Scientist: The target is a DUF3168 domain-containing protein from Salimicrobium: MQTAIKEVHRSIFKALTSYAPLMEKVTGVLDGVNETQGFPYIEIGEPTINPWNTKNTIGENIVFVLHTWSKYPGYSETYDVMNLIYAAMTEQPLTMLGGFSVKKIESESKNAFKDIDGKTRHGVMNFRVYVNN

The starting antibody Fv, numbered sequentially along each chain, is: VH: EVQLVESGGGLVQPGGSLRLSCAASGFDLRYYYLHWVRQAPGKGLEWVGWINIYIEDSDYADSVKGRFTISADTSKNTAYLQMNSLRAEDTAVYYCARILGNRRVLAYWGQGTLVTVSS VL: DIQMTQSPSSLSASVGDRVTITCRASQDIIKVLAWYQQKPGKAPKLLIYSASKLESGVPSRFSGSGSGTDFTLTISSLQPEDFATYYCQQYYTTPFTFGQGTKVEIK

Colleague: All the structures and outcomes we discuss are computed, and none is measured.

Scientist: The first round is light-chain S50E. The serine hydrogen-bonds to target E24. What happens?

Colleague: This is expected to hurt, so the starting design remains our template. No reliable pose emerges, but placing one carboxylate beside another probably trades a hydrogen bond for repulsion.

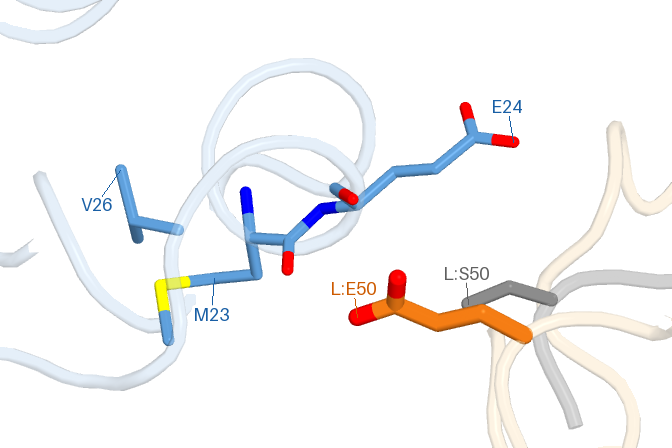
Light-chain S50E near target M23, E24 and V26, with the old side chain gray, the new one orange and target residues blue. These views use one predicted model apiece and draw its polar contacts as dashes; the text goes by what most predictions agree on, which may be fewer bonds.

Scientist: What about heavy-chain I53A, in CDR-H2, where the isoleucine makes no lasting target contact?

Colleague: It is also expected to hurt, and the antibody's placement becomes uncertain. Target contacts don't explain this; perhaps the isoleucine supports the loop's shape.

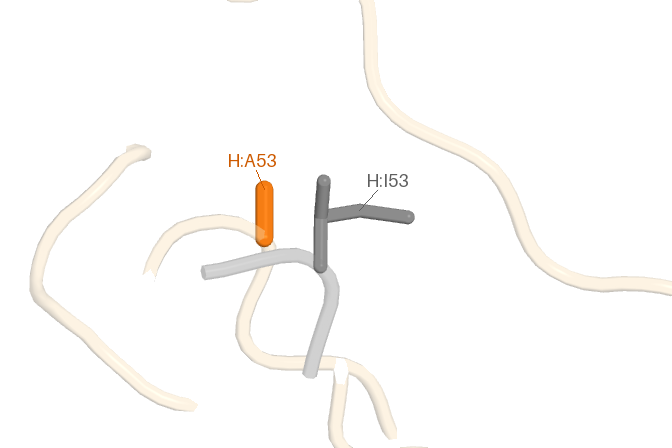
Heavy-chain I53A, with no target residue near enough to show.

Scientist: Heavy-chain Y33S replaces a CDR-H1 tyrosine that grazes target S18.

Colleague: That is expected to help, and it enters the template. The serine makes no consistent contact, and light-chain Y91 loses its hydrogen bond to target E24, so the contacts leave the gain unexplained.

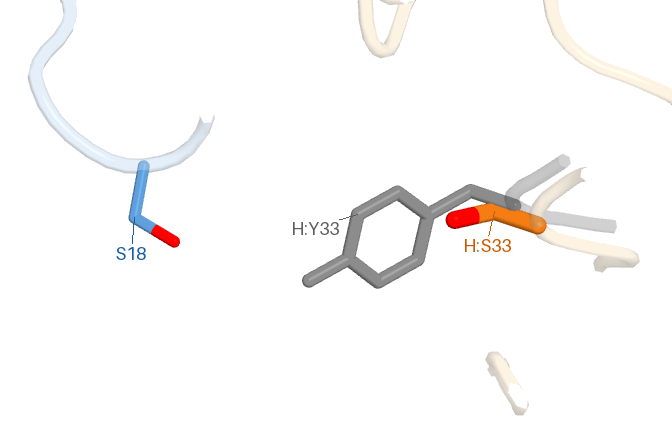
Heavy-chain Y33S near target S18.

Scientist: Next come heavy-chain N102S and light-chain K31L. The asparagine rests against target T17 and hydrogen-bonds to the target's V29 backbone, while the lysine brushes target E24.

Colleague: Together they are expected to hurt badly, with no dependable pose. Serine may be too short to reach that backbone, but either substitution could be responsible.

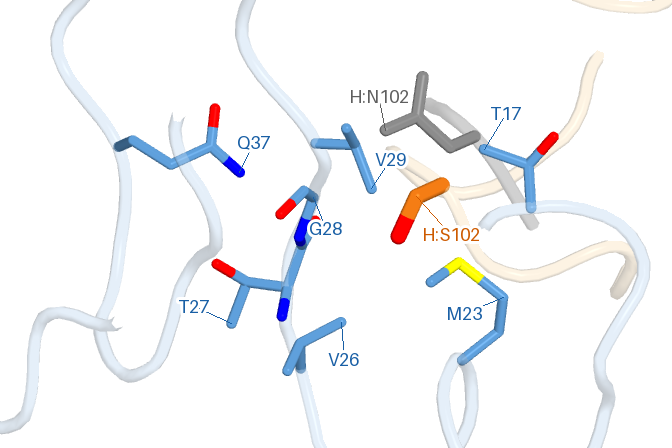
Heavy-chain N102S near target T17, G28 and V29.

Scientist: How about heavy-chain R104L with light-chain V32I? The arginine skims target T17, S18 and A20, and the valine lies against target E24.

Colleague: The pair is expected to help, and both join the template. Both new side chains meet target A20, and the isoleucine still touches E24. Heavy-chain N102 gains contact with target T27 and a hydrogen bond to the V26 backbone, and light-chain Y91 regains its bond to target E24. Meanwhile, heavy-chain Y54 leaves target R10, and heavy-chain E56 leaves target L97. Better nonpolar cover for A20 plausibly contributes, though neither substitution can be credited alone.

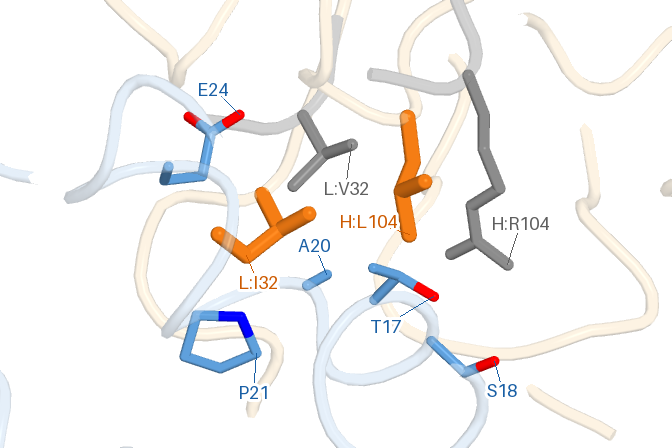
Light-chain V32I and heavy-chain R104L near target S18, A20 and E24.

Scientist: Now take heavy-chain N102K and light-chain Y91K. The asparagine currently hydrogen-bonds to the backbone of target M23 and V26 and touches M23 and T27. The tyrosine touches and hydrogen-bonds to target E24.

Colleague: These are expected to hurt a great deal, and the complex is poorly defined. Lysine might seem suited to E24, but long, charged chains may fail to reproduce the geometry of the original hydrogen bonds.

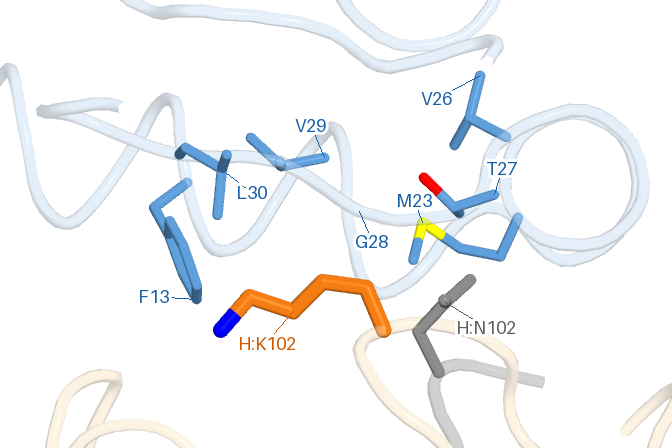
Heavy-chain N102K near target M23, V26 and T27.

Scientist: Suppose light-chain Y91K, at that same E24 contact, comes with heavy-chain I55E, where the isoleucine sits against target F13 and K14.

Colleague: Again, this is expected to hurt severely, leaving no trustworthy pose. A carboxylate probably suits the F13 ring poorly, although Y91K appears in both rounds and could account for much of the damage.

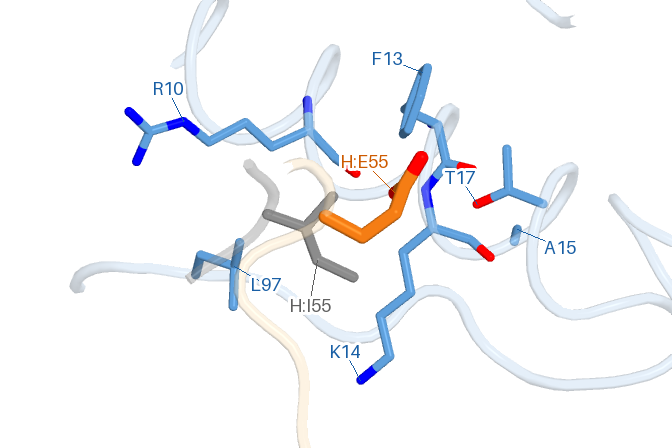
Heavy-chain I55E overlaid on the earlier design's pose, near target F13 and K14.

Scientist: Heavy-chain L104I swaps the leucine on target A20 for its isomer.

Colleague: It is expected to hurt greatly. The isoleucine touches target S18 and A20, while a heavy-chain N102 hydrogen bond shifts from the backbone of target V26 to that of T27. These modest changes hardly explain the loss; branching nearer the backbone may strain CDR-H3.

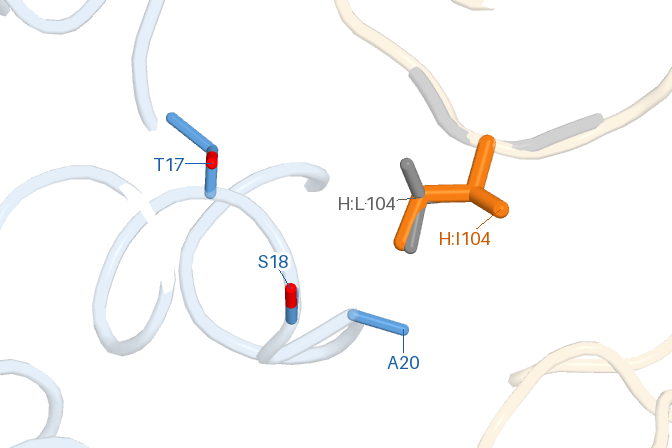
Heavy-chain L104I near target T17, S18 and A20.

Scientist: And light-chain I32L with light-chain Y92F? The isoleucine contacts target A20 and E24, and the tyrosine contacts target P21.

Colleague: They are expected to hurt. Those contacts survive, the leucine also reaches P21, and heavy-chain I55 gains a backbone hydrogen bond to target R10. However, heavy-chain E56 loses its salt bridge with R10, which may outweigh the additions.

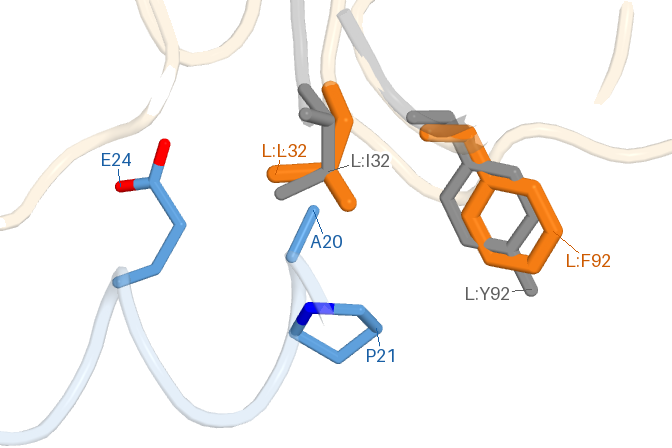
Light-chain I32L and Y92F near target A20, P21 and E24.

Scientist: This round pairs heavy-chain D57T and L104N. The aspartate lies against target K14 in a salt bridge, and the leucine covers target A20.

Colleague: The combination is expected to hurt sharply, and no clear pose results. It removes a complementary charge and makes a nonpolar contact polar, either of which could be costly.

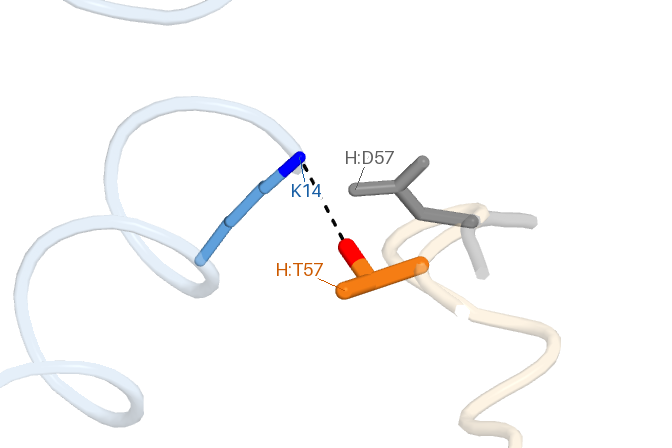
Heavy-chain D57T near target K14.

Scientist: What does light-chain I32K do, where the isoleucine meets target A20 and E24?

Colleague: It is expected to hurt heavily, with no settled placement. Despite the nearby negative charge, this position seems to need a compact nonpolar side chain.

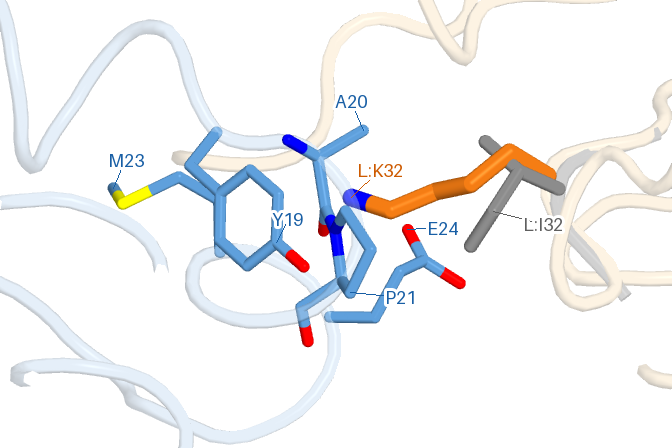
Light-chain I32K overlaid on the earlier design's pose, near target A20 and E24.

Scientist: Consider heavy-chain N102P and L104R. The asparagine bonds to the backbone of target M23 and V26 and touches M23 and T27; the leucine touches target A20.

Colleague: That is expected to hurt. Proline still touches M23 and T27 but cannot donate hydrogen bonds, and arginine only grazes S18 and A20. Heavy-chain Y54 and E56 recover contacts with target R10 and L97, respectively, and light-chain I32 reaches target P21. Thinner cover for A20 or a stiffer loop may offset those gains.

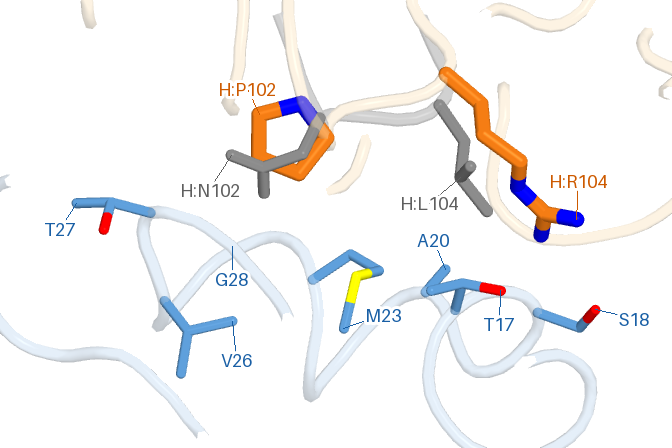
Heavy-chain N102P and L104R near target A20, M23 and T27.

Scientist: Heavy-chain I55P changes just the isoleucine against target F13 and K14.

Colleague: This is expected to hurt badly, and the pose becomes unreliable. Proline probably covers less of that surface and may distort CDR-H2.

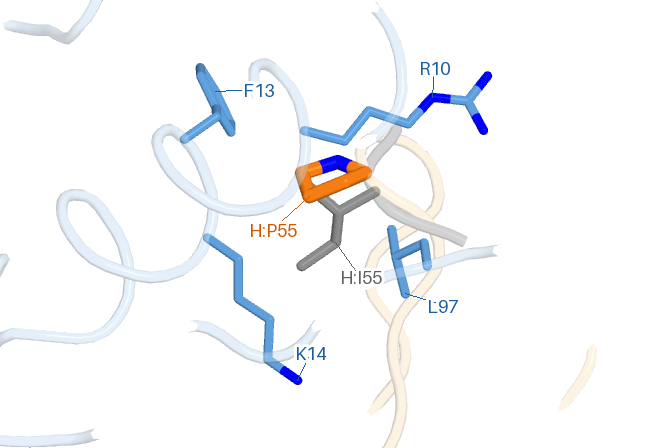
Heavy-chain I55P overlaid on the earlier design's pose, near target F13 and K14.

Scientist: What of heavy-chain Y54T with light-chain I30Y? The old residues touch target F13 and P21, respectively.

Colleague: They are expected to make little difference, so the template stands. Threonine keeps the F13 contact, while the new tyrosine finds no regular partner. Both positions appear tolerant, unless opposing effects cancel.

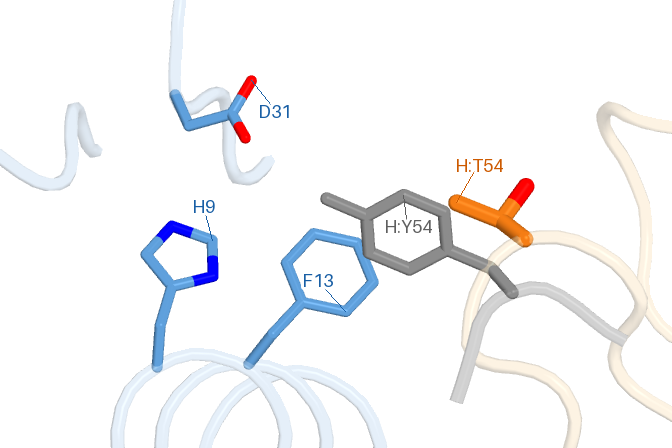
Heavy-chain Y54T near target H9, F13 and D31.

Scientist: Next are heavy-chain S33R and N102A. The serine has no stable contact, and the asparagine still bonds to the backbone of target M23 and V26 while touching M23 and T27.

Colleague: These are expected to help greatly, and both enter the template. Arginine lies against target S18 and hydrogen-bonds to it, while alanine keeps only the T27 contact. The asparagine's bonds are evidently dispensable here, so their loss alone may not explain the earlier setbacks. The reach to S18 may drive the gain, but the substitutions aren't tested separately.

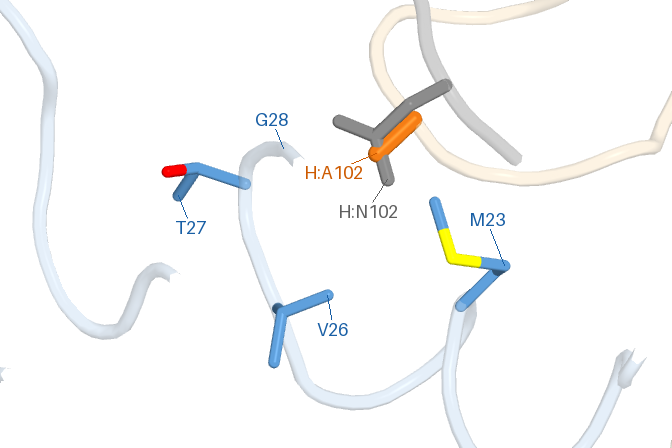
Heavy-chain N102A near target M23, V26, T27 and G28.

Scientist: Light-chain I30Q replaces the isoleucine on target P21.

Colleague: It is expected to be roughly neutral and isn't kept. Glutamine also rests on P21, again suggesting a permissive position.

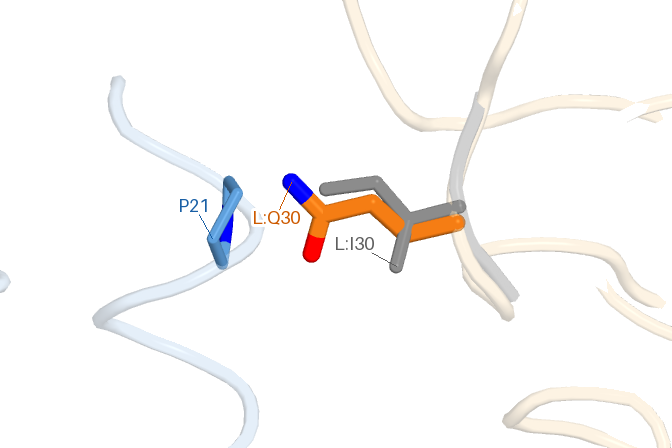
Light-chain I30Q near target P21.

Scientist: And heavy-chain L34M with S58T, where neither original residue consistently meets the target?

Colleague: They are expected neither to help nor to hurt, and the template stays. The replacements don't engage the target either, which probably explains why.

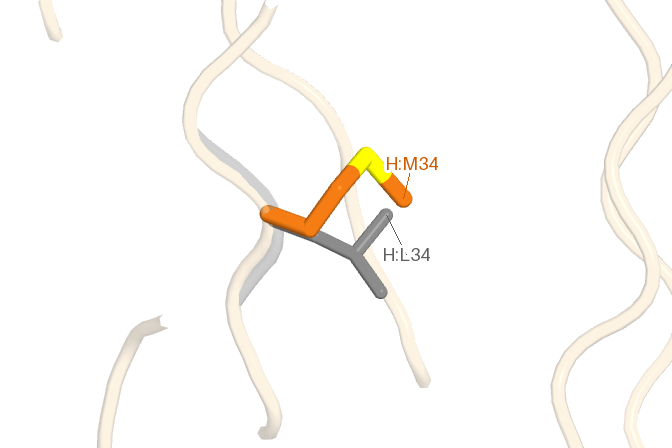
Heavy-chain L34M, with no target residue near enough to show.

Scientist: Which design comes out best overall?

Colleague: The one carrying heavy-chain Y33R, N102A and R104L with light-chain V32I. It is predicted to be far better than the start, with a confidently modelled interface: VH: EVQLVESGGGLVQPGGSLRLSCAASGFDLRYYRLHWVRQAPGKGLEWVGWINIYIEDSDYADSVKGRFTISADTSKNTAYLQMNSLRAEDTAVYYCARILGARLVLAYWGQGTLVTVSS VL: DIQMTQSPSSLSASVGDRVTITCRASQDIIKILAWYQQKPGKAPKLLIYSASKLESGVPSRFSGSGSGTDFTLTISSLQPEDFATYYCQQYYTTPFTFGQGTKVEIK

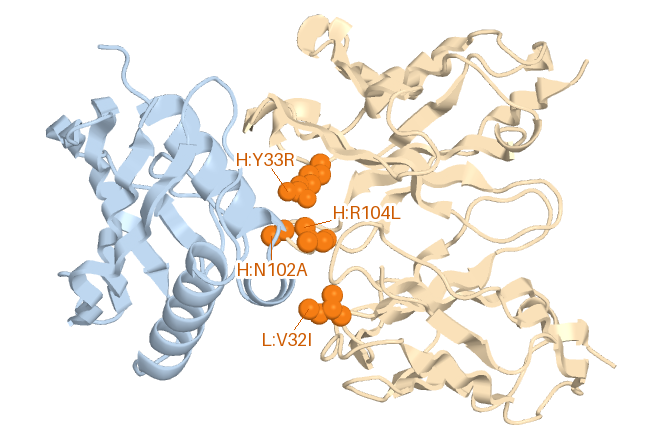
The final complex, with the target pale blue, the binder pale orange and side chains that differ from the start as orange spheres.

Scientist: So what does this target want from a binder?

Colleague: The predictions favor matched charges around snug nonpolar contacts. Acidic heavy-chain E56 and D57 pair with target R10 and K14, while heavy-chain W50, Y54 and I55 cover the surface around target F13 and K14. Target E24 takes a salt bridge from heavy-chain R103 and hydrogen bonds from light-chain S50 and Y91.

They also favor aliphatic heavy-chain L104 and light-chain I32 over target A20, and a long hydrogen-bond donor, heavy-chain R33, at target S18 together with small heavy-chain A102 at target T27. Light-chain I30 and Y92 meet target P21, with room for variation at position 30.

They argue against an acid at light-chain 50, lysine at light-chain 32, proline at heavy-chain 55 and trimming heavy-chain I53 to alanine. Lysine at light-chain 91 is suspect too, though it appears only in pairs. Shape seems to matter as well as chemistry, since at heavy-chain 104 even isoleucine is predicted to be a poor stand-in for leucine.